# Side-chain swaps in a minibinder against SCO1/SenC

Our target was the electron transport protein SCO1/SenC from Bacteroidota, possibly a single domain of it.

Target sequence: MLTLLYSCNHSEKVITNKKETLPFYNTADFDAEWIDEKDSSYKKIHTIDSFSLQSQLGNVITKDSLDGNIYVANFFFSICPSICPKMTNNFKTLQDSFINNKQIKLVSFSVMPWVDSVKVLNEYAKRNHINPSKWYLLTGDKEEIYHLARTSFFAEKGLGLQKNSDEFLHTESMLLIDKKGRIRGIYNATQKPDIERVVDDIKVLMKE

Starting binder: GREMRRYFYEEMREIAMRFMYLDERGLLDKKDEKRFRKKFEKFLDILYREDVSEEDFNELREILEEMREFLDRAEARA

Co-folded model of the target and the binder:
Amino acid sequence: MLTLLYSCNHSEKVITNKKETLPFYNTADFDAEWIDEKDSSYKKIHTIDSFSLQSQLGNVITKDSLDGNIYVANFFFSICPSICPKMTNNFKTLQDSFINNKQIKLVSFSVMPWVDSVKVLNEYAKRNHINPSKWYLLTGDKEEIYHLARTSFFAEKGLGLQKNSDEFLHTESMLLIDKKGRIRGIYNATQKPDIERVVDDIKVLMKE
Amino acid sequence: GREMRRYFYEEMREIAMRFMYLDERGLLDKKDEKRFRKKFEKFLDILYREDVSEEDFNELREILEEMREFLDRAEARA
């Protein structure tokens, strides 16, 4: 007779709610913050800034174009000899996993827009079997991209534009962004277990 | 093959980083950027050919030399 009270009282509602949600990431420290909608801090959750950049097809992609979608974002450049091909292959796994989900996107921002023209990115997409309706490769104004990287995506260390080739810091990180432009996860794009984790986390966000 | 492509990737990356360094110092303008971008486009068109010949590798070397000379002239304006 007390067994029914155990089920109702202690486990199902509390555990289910906590295990079915994702934290928020509001600062460059990437400290996970578990924020409930009723919390006063919910209105202060960090969101991605506005931007206007060109895709590999030449059309303009903005923050408004992405709002309402769940997306995974990273930073790259087309002439990276080792790390970007690995990240591109892993992102292709994400693309293929959600090919039929119209609200799931991938977004890659170029950190070398002076090399990565629309033409260069279009050819890159073809060589790597990138579906342009699912996965945007974005280029444009360098200062706009670096501002986004620094202030919205907290990728300052990951830009990979240091002059010291031994200290080449690149964007190994990928970020999960929800439909309202909030950061919900951070992952290493070169690691297959992290790809599996972001797939699972996307499924959690789809239920929100 | 693959070793030669890695060489050209590294050389192009160094040139792209040098371009950024000079641009941050105000030594390059939008006309320079457009010219440099066209050189990179040609370089990548050759590098990504399925069958890259020895003549193609020689053309890649020539493009790199032209890009370096361009950057050298831009730096000399300082």
């Amino acid at each position: 007779m007390l067994t029914l009270l155990y089920s109702c009282n202690h486990s199902e509602k509390v555990i289910t709610n906590k295990k079915e949600t994702l934290p928020f990431y509001n600062t460059a420290d990437f400290d996970a913050e578990w924020i409930d909608e009723k919390d006063s801090s919910y209105k202060k959750i960090h969101t991605i800034d506005s931007f206007s950049l060109q895709s590999q097809l030449g059309n303009v992609i903005t923050k408004d174009s992405l709002d309402g979608n769940i997306y995974v974002a990273n930073f790259f450049f087309s002439i990276c000899p080792s790390i970007c091909p690995k990240m591109t292959n892993n992102f292709k796994t994400l693309q293929d996993s959600f090919i039929n989900n119209k609200q799931i996107k991938l977004v890659s921002f170029s950190v070398m827009p002076w090399v990565d023209s629309v033409k260069v990115l279009n050819e890159y997409a073809k060589r790597n079997h990138i579906n342009p309706s699912k996965w945007y490769l974005l280029t444009g104004d360098k200062e706009e991209i670096y501002h986004l990287a620094r202030t919205s995506f907290f990728a300052e260390k990951g830009l990979g534009l240091q002059k010291n080739s031994d200290e080449f810091l690149h964007t190994e990180s990928m970020l999960l962004i929800d439909k309202k432009g909030r950061i919900r996860g951070i992952y290493n794009a070169t690691q297959k277990p992290d790809i599996e984790r972001v797939v699972d986390d996307i499924k959690v966000l789809m239920k929100e | 093959g693959r070793e030669m492509r890695r060489y050209f990737y590294e050389e192009m990356r160094e040139i792209a980083m040098r371009f950024m360094y000079l641009d941050e110092r105000g030594l390059l303008d939008k006309k320079d950027e457009k010219r440099f971008r066209k050189k990179f486009e040609k370089f990548l068109d050759i590098l990504y050919r399925e069958d890259v010949s020895e003549e193609d590798f020689n053309e890649l070397r020539e493009i790199l030399e032209e890009m370096r000379e361009f950057l050298d002239r831009a730096e000399a304006r300082a």

Every structure and binding effect here was inferred by computation, and none was measured.

## A16R

The predicted effect of A16R on affinity was severely detrimental. Ala16, in the binder's first helix, had made a backbone hydrogen bond with target Trp114. The mutant could not be placed with confidence, but an approach that close probably left no room for arginine.

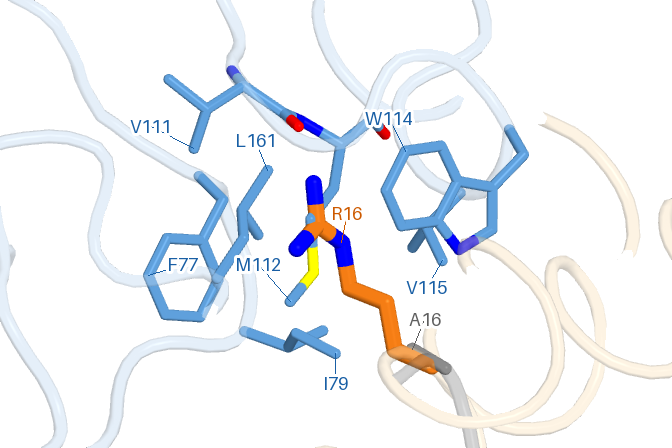
A16R, overlaid on the parent's pose near target Met112, Trp114 and Val115, with the old side chain gray, the new one orange and target residues blue. Only one of the repeated predictions is pictured each time, with dashes for its possible hydrogen bonds; a bond that most other predictions lack is treated as absent in the text.

## E24D

Variant E24D behaved in the model much like the parent sequence. Glu24, on the first helix, had only grazed target Lys142, whereas the shorter aspartate formed a salt bridge with it. A plausible new charge pair thus brought no clear gain, and we kept the parent.

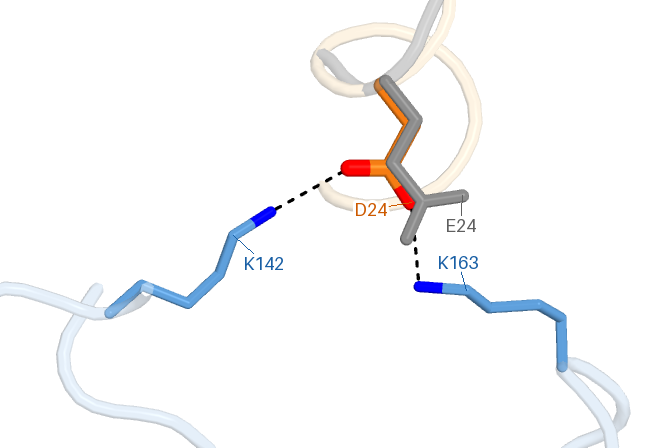
E24D beside target Lys142 and Lys163.

## E41S

With E41S in place, the binder was predicted to underperform the parent sequence. Glu41, in the second helix, had hydrogen-bonded to target Ser117 and rested against Lys119. The mutant's pose was uncertain, though serine may have been too short to serve both partners.

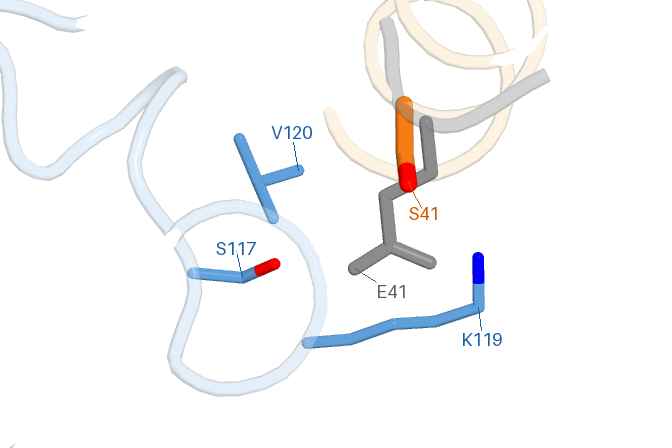
E41S, overlaid on the parent's pose, with target Ser117, Lys119 and Val120.

## M12K

The binder bearing M12K fell behind the parent sequence in the predictions. Met12, on the first helix, had lain against Ile79 in a target loop. No reliable pose emerged, but a charged lysine would presumably be a poor neighbour for that hydrocarbon side chain.

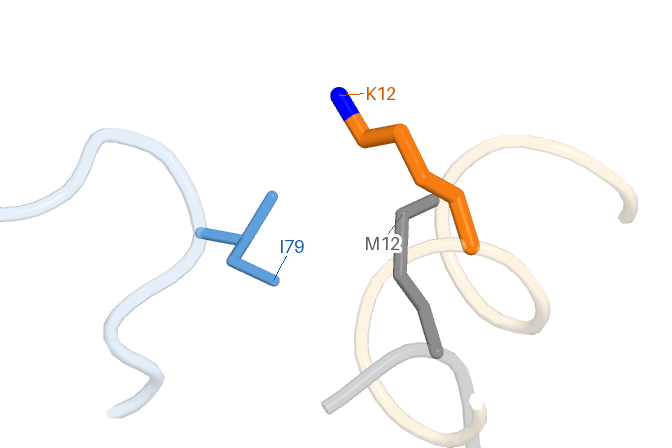
M12K next to target Ile79.

## M12A

Predicted affinity following M12A turned out lower, again without a trustworthy pose. Alanine added no charge, but it gave up most of methionine's reach toward target Ile79. Being nonpolar was apparently not enough here.

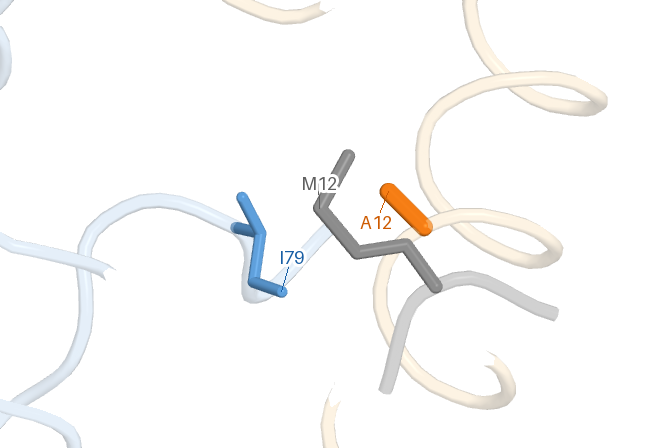
M12A next to target Ile79.

## E33L

We saw essentially no predicted effect on affinity from E33L. Glu33, in the second helix, had just brushed target Trp114, and leucine settled against its ring. Meanwhile, the salt bridge to target Lys142 passed from binder Asp23 to Glu24. The added hydrophobic contact gave no net advantage, so the parent stayed.

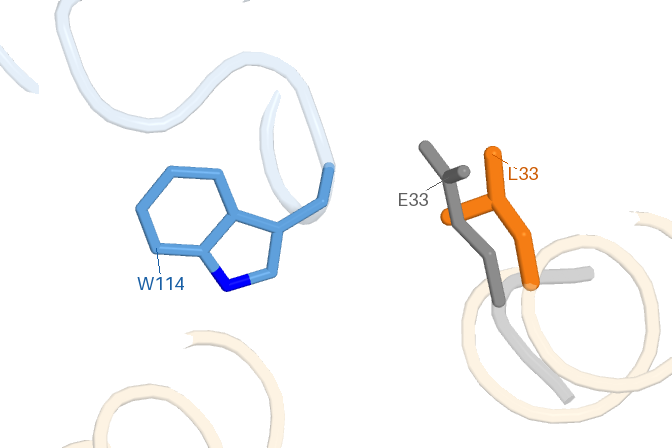
E33L beside target Trp114.

## R37W

Variant R37W was modelled as a badly compromised binder. Arg37 had reached from the second helix to hydrogen-bond with the backbone of target Pro113. The mutant had no dependable pose, but a broad, rigid indole may have fitted poorly where a slender, flexible chain had approached the loop.

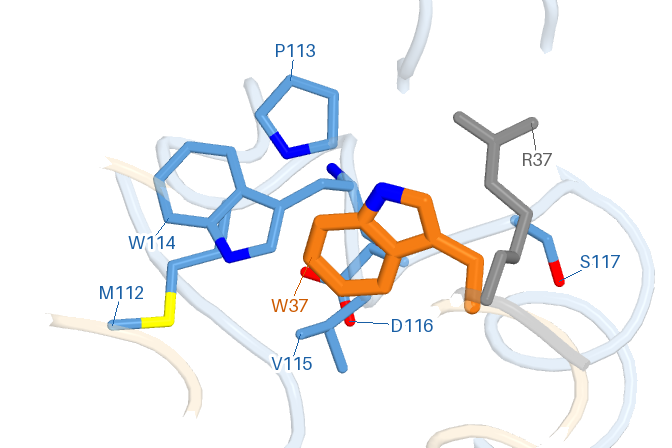
R37W, overlaid on the parent's pose, along the target loop from Met112 to Ser117.

## E41W

With E41W in place, the model put the binder far behind the parent sequence, and its placement was doubtful. Tryptophan probably could not reproduce glutamate's contacts with target Ser117 and Lys119, and may have crowded them. Together with the serine mutant, this suggested a need for both moderate length and a carboxylate.

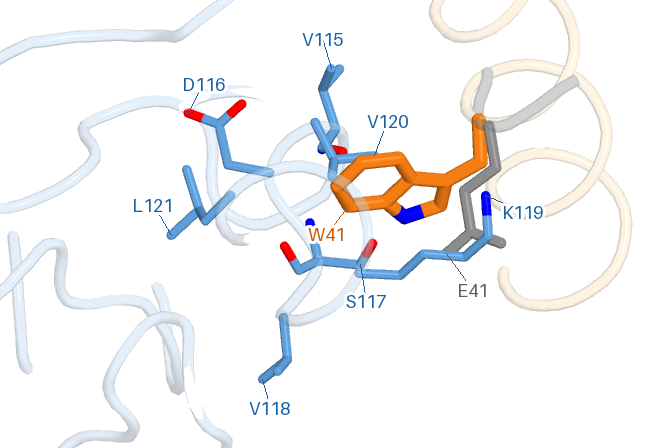
E41W, overlaid on the parent's pose, near target Ser117, Lys119 and Val120.

## M12Y

The binder bearing M12Y was predicted to fall far short of the parent sequence. Like the lysine and alanine mutants, it lacked a convincing pose. Methionine may have suited target Ile79 by being long, pliable and nonpolar, a combination that none of these replacements offered.

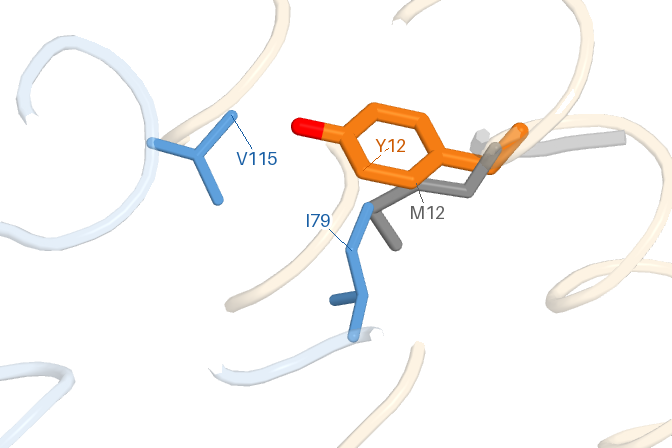
M12Y with target Ile79 and Val115.

## R37H

Computed affinity following R37H was lower, and the pose was unresolved. Histidine, shorter and usually neutral, seemed unlikely to reach the backbone of target Pro113 as Arg37 had. Both ring substitutions therefore hinted at a preference for arginine's reach and flexibility.

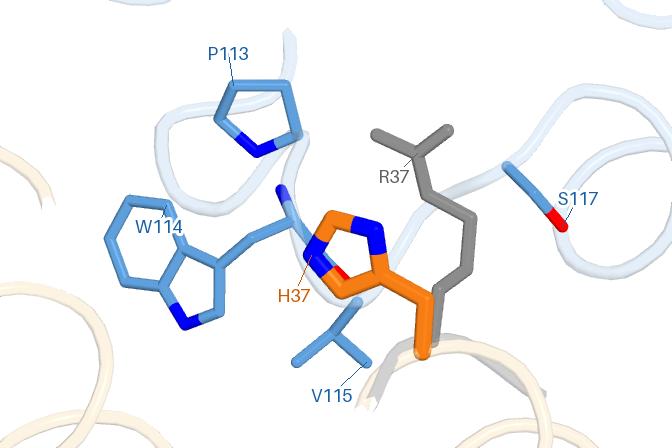
R37H, overlaid on the parent's pose, with target Pro113, Trp114, Val115 and Ser117.

## Y9L

The predicted effect of Y9L on affinity was strongly beneficial. Tyr9, early in the first helix, had leaned on target Ile79, while leucine engaged both Ile79 and Pro81. The smaller aliphatic side chain may have nested better against this nonpolar loop.

The whole binder shifted, too. Its Met17 gained contact with target Trp114, Met20 met Lys142, and Glu24 took over the Lys142 salt bridge from Asp23. Binder Phe19 left Trp114, and Arg37 lost its bond to Pro113, so that bond was evidently dispensable. Y9L became our parent sequence.

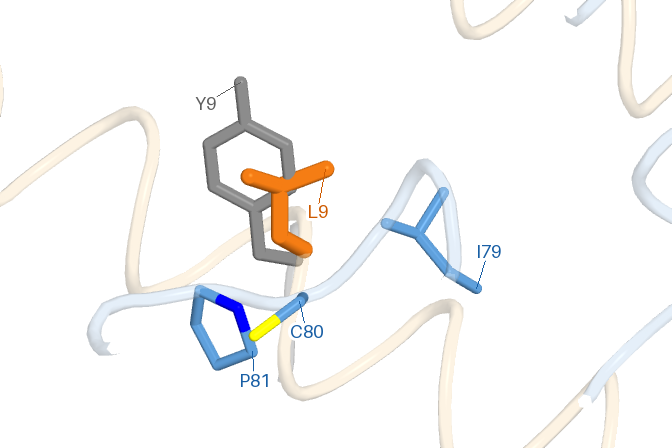
Y9L beside target Ile79, Cys80 and Pro81.

## M20Y

Variant M20Y was computed to be roughly equivalent to the new parent sequence. On the first helix, tyrosine kept methionine's contacts with target Trp114 and Lys142 and added Tyr146. Binder Phe19 returned to Trp114, while Glu41 traded a salt bridge with target Lys119 for contacts with Ser117 and Val120. The site seemed to have room for a ring without rewarding it, and we kept methionine.

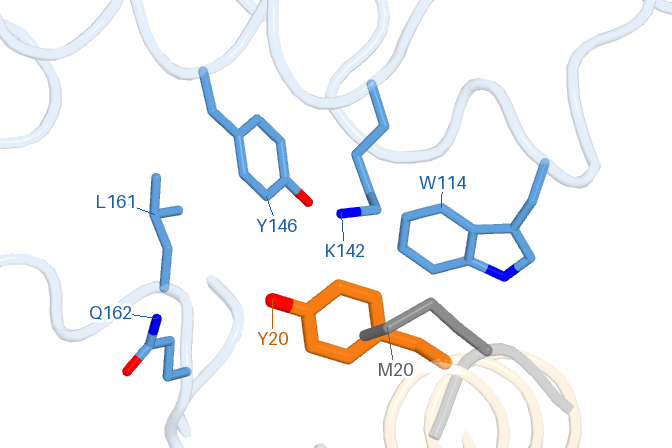
M20Y among target Trp114, Lys142 and Tyr146.

## E24Q

With E24Q in place, the binder appeared in the model to match the parent sequence. Glu24 had paired with target Lys142 but also sat near the like-charged Glu143, whereas glutamine made no lasting contact.

The pose moved. Binder Asp23 picked up Lys142, Arg13 met Ile79 and Phe19 met Trp114, while Leu9 and Glu10 left Pro81 and Met17 left Trp114. Asp23's ability to stand in may explain the tolerance at position 24. The swap was not retained.

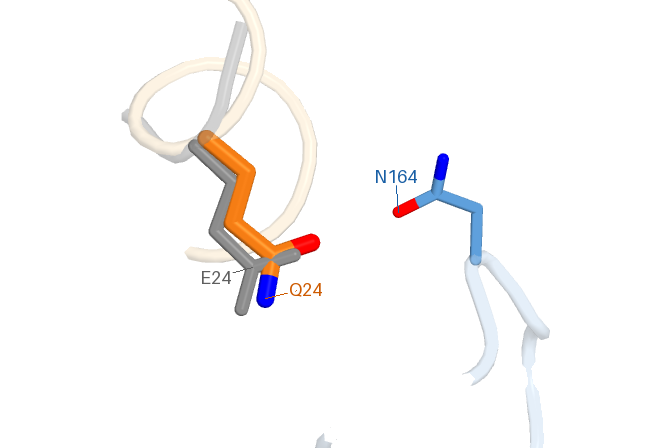
E24Q near target Asn164, with the old binder overlaid on the new pose.

## R13P

The binder bearing R13P did far worse than the parent sequence in the predictions. Arg13 had lain against target Phe77 and Pro81 and formed a salt bridge with Asp166. Proline only skimmed the surrounding residues, and it probably strained the first helix as well.

Elsewhere, binder Phe36 lost target Val115 and Phe40 lost Val120. New contacts from binder Ala16, Arg37 and Leu44 did not make up the difference.

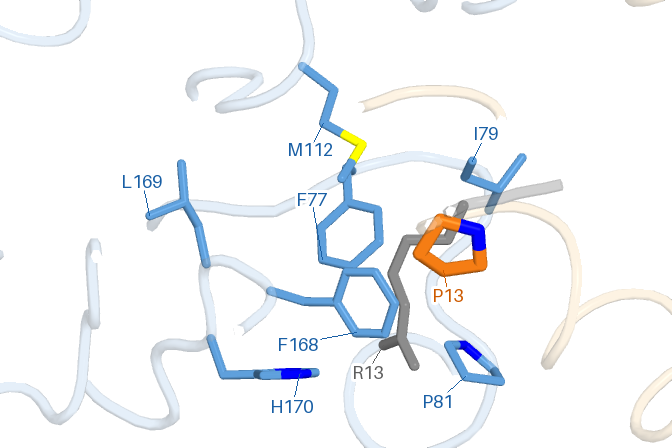
R13P among target Phe77, Ile79, Pro81, Met112 and Phe168.

## L44S

Predicted affinity following L44S turned out higher. Leu44, on the second helix, had pressed against target Val120, whereas serine made only glancing contact with Arg127. As the pose shifted, binder Ala16 met target Met112, Phe19 regained Trp114 and Asp23 paired with Lys142. Binder Leu9 and Glu10 left Pro81, and Met17 left Trp114.

Removing bulk may have let the helices settle better. However, E24Q had produced many of the same changes without benefit, so the contacts did not fully explain this result. We carried Y9L/L44S forward as the parent sequence.

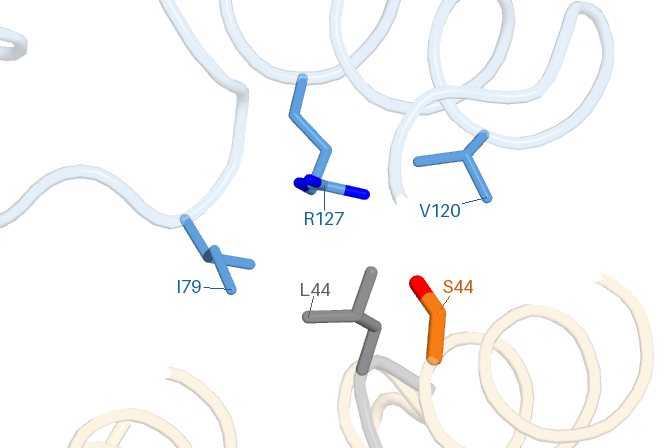
L44S with target Ile79, Val120 and Arg127.

## F19Q

The computed effect of F19Q on affinity was sharply detrimental. Both side chains reached from the first helix to target Trp114, but a polar amide presumably made a poorer partner for the indole than a phenyl ring did. The mutant also lost binder Arg13's contact with target Pro81, and Asp23 moved away from both Lys142 and the like-charged Glu143.

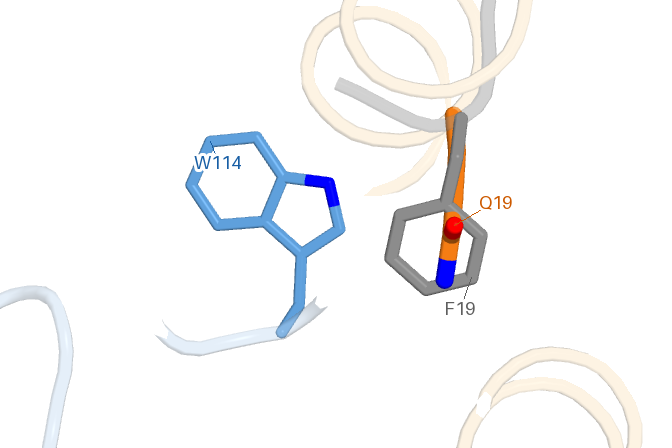
F19Q against target Trp114.

## F40Y

Variant F40Y was predicted to bind about as well as the parent sequence. From the second helix, either ring covered target Ile79, Val115 and Val120. The extra hydroxyl seemed tolerated but unhelpful, and phenylalanine stayed.

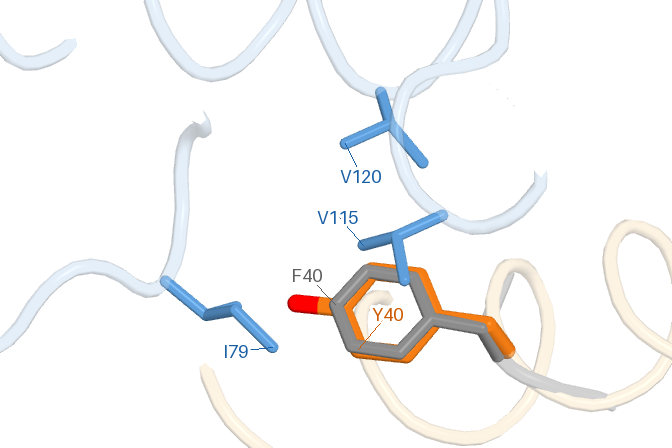
F40Y against target Ile79, Val115 and Val120.

## The resulting design

The best design overall was Y9L/L44S, with a confidently modelled interface and predicted binding far better than that of the starting binder.

Final sequence: GREMRRYFLEEMREIAMRFMYLDERGLLDKKDEKRFRKKFEKFSDILYREDVSEEDFNELREILEEMREFLDRAEARA

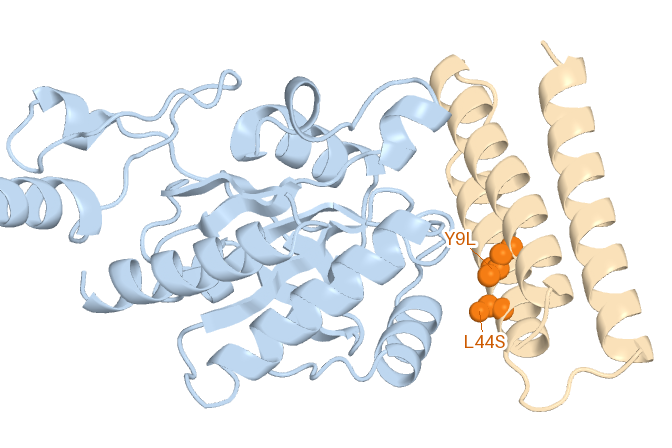
The whole final complex, with the target pale blue, the binder pale orange and the Y9L/L44S side chains as orange spheres.

## What this target wanted

The predictions favored a mostly nonpolar grip on the target loops carrying Ile79 and Trp114. Near Ile79, the binder did best with leucine at 9, methionine at 12 and either phenylalanine or tyrosine at 40, although Met12 was not among the main final contacts. Around Trp114, the model preferred a small residue at 16 and an aromatic ring at 19, with methionine or tyrosine acceptable at 20. Binder Met17 and Phe36 also contributed contacts but were never varied.

Among polar positions, the predictions favored arginine at 13, by target Ile79 and Pro81, arginine at 37, by Trp114 and Ser117, and glutamate at 41, by Ser117 and Lys119. Salt bridges completed the final interface, joining binder Asp23, Lys30 and Asp45 to target Lys142, Asp141 and Lys119, respectively. At 44, small, polar serine was preferred to leucine, while 24 and 33 were indifferent to the swaps tried.

The predictions argued against bulk at 16, rings at 12, 37 or 41, shortening at 12 or 41, lysine at 12, glutamine at 19 and proline at 13. Adding a contact was often not enough, and both swaps predicted to strengthen binding made a side chain smaller and shifted the binder's pose.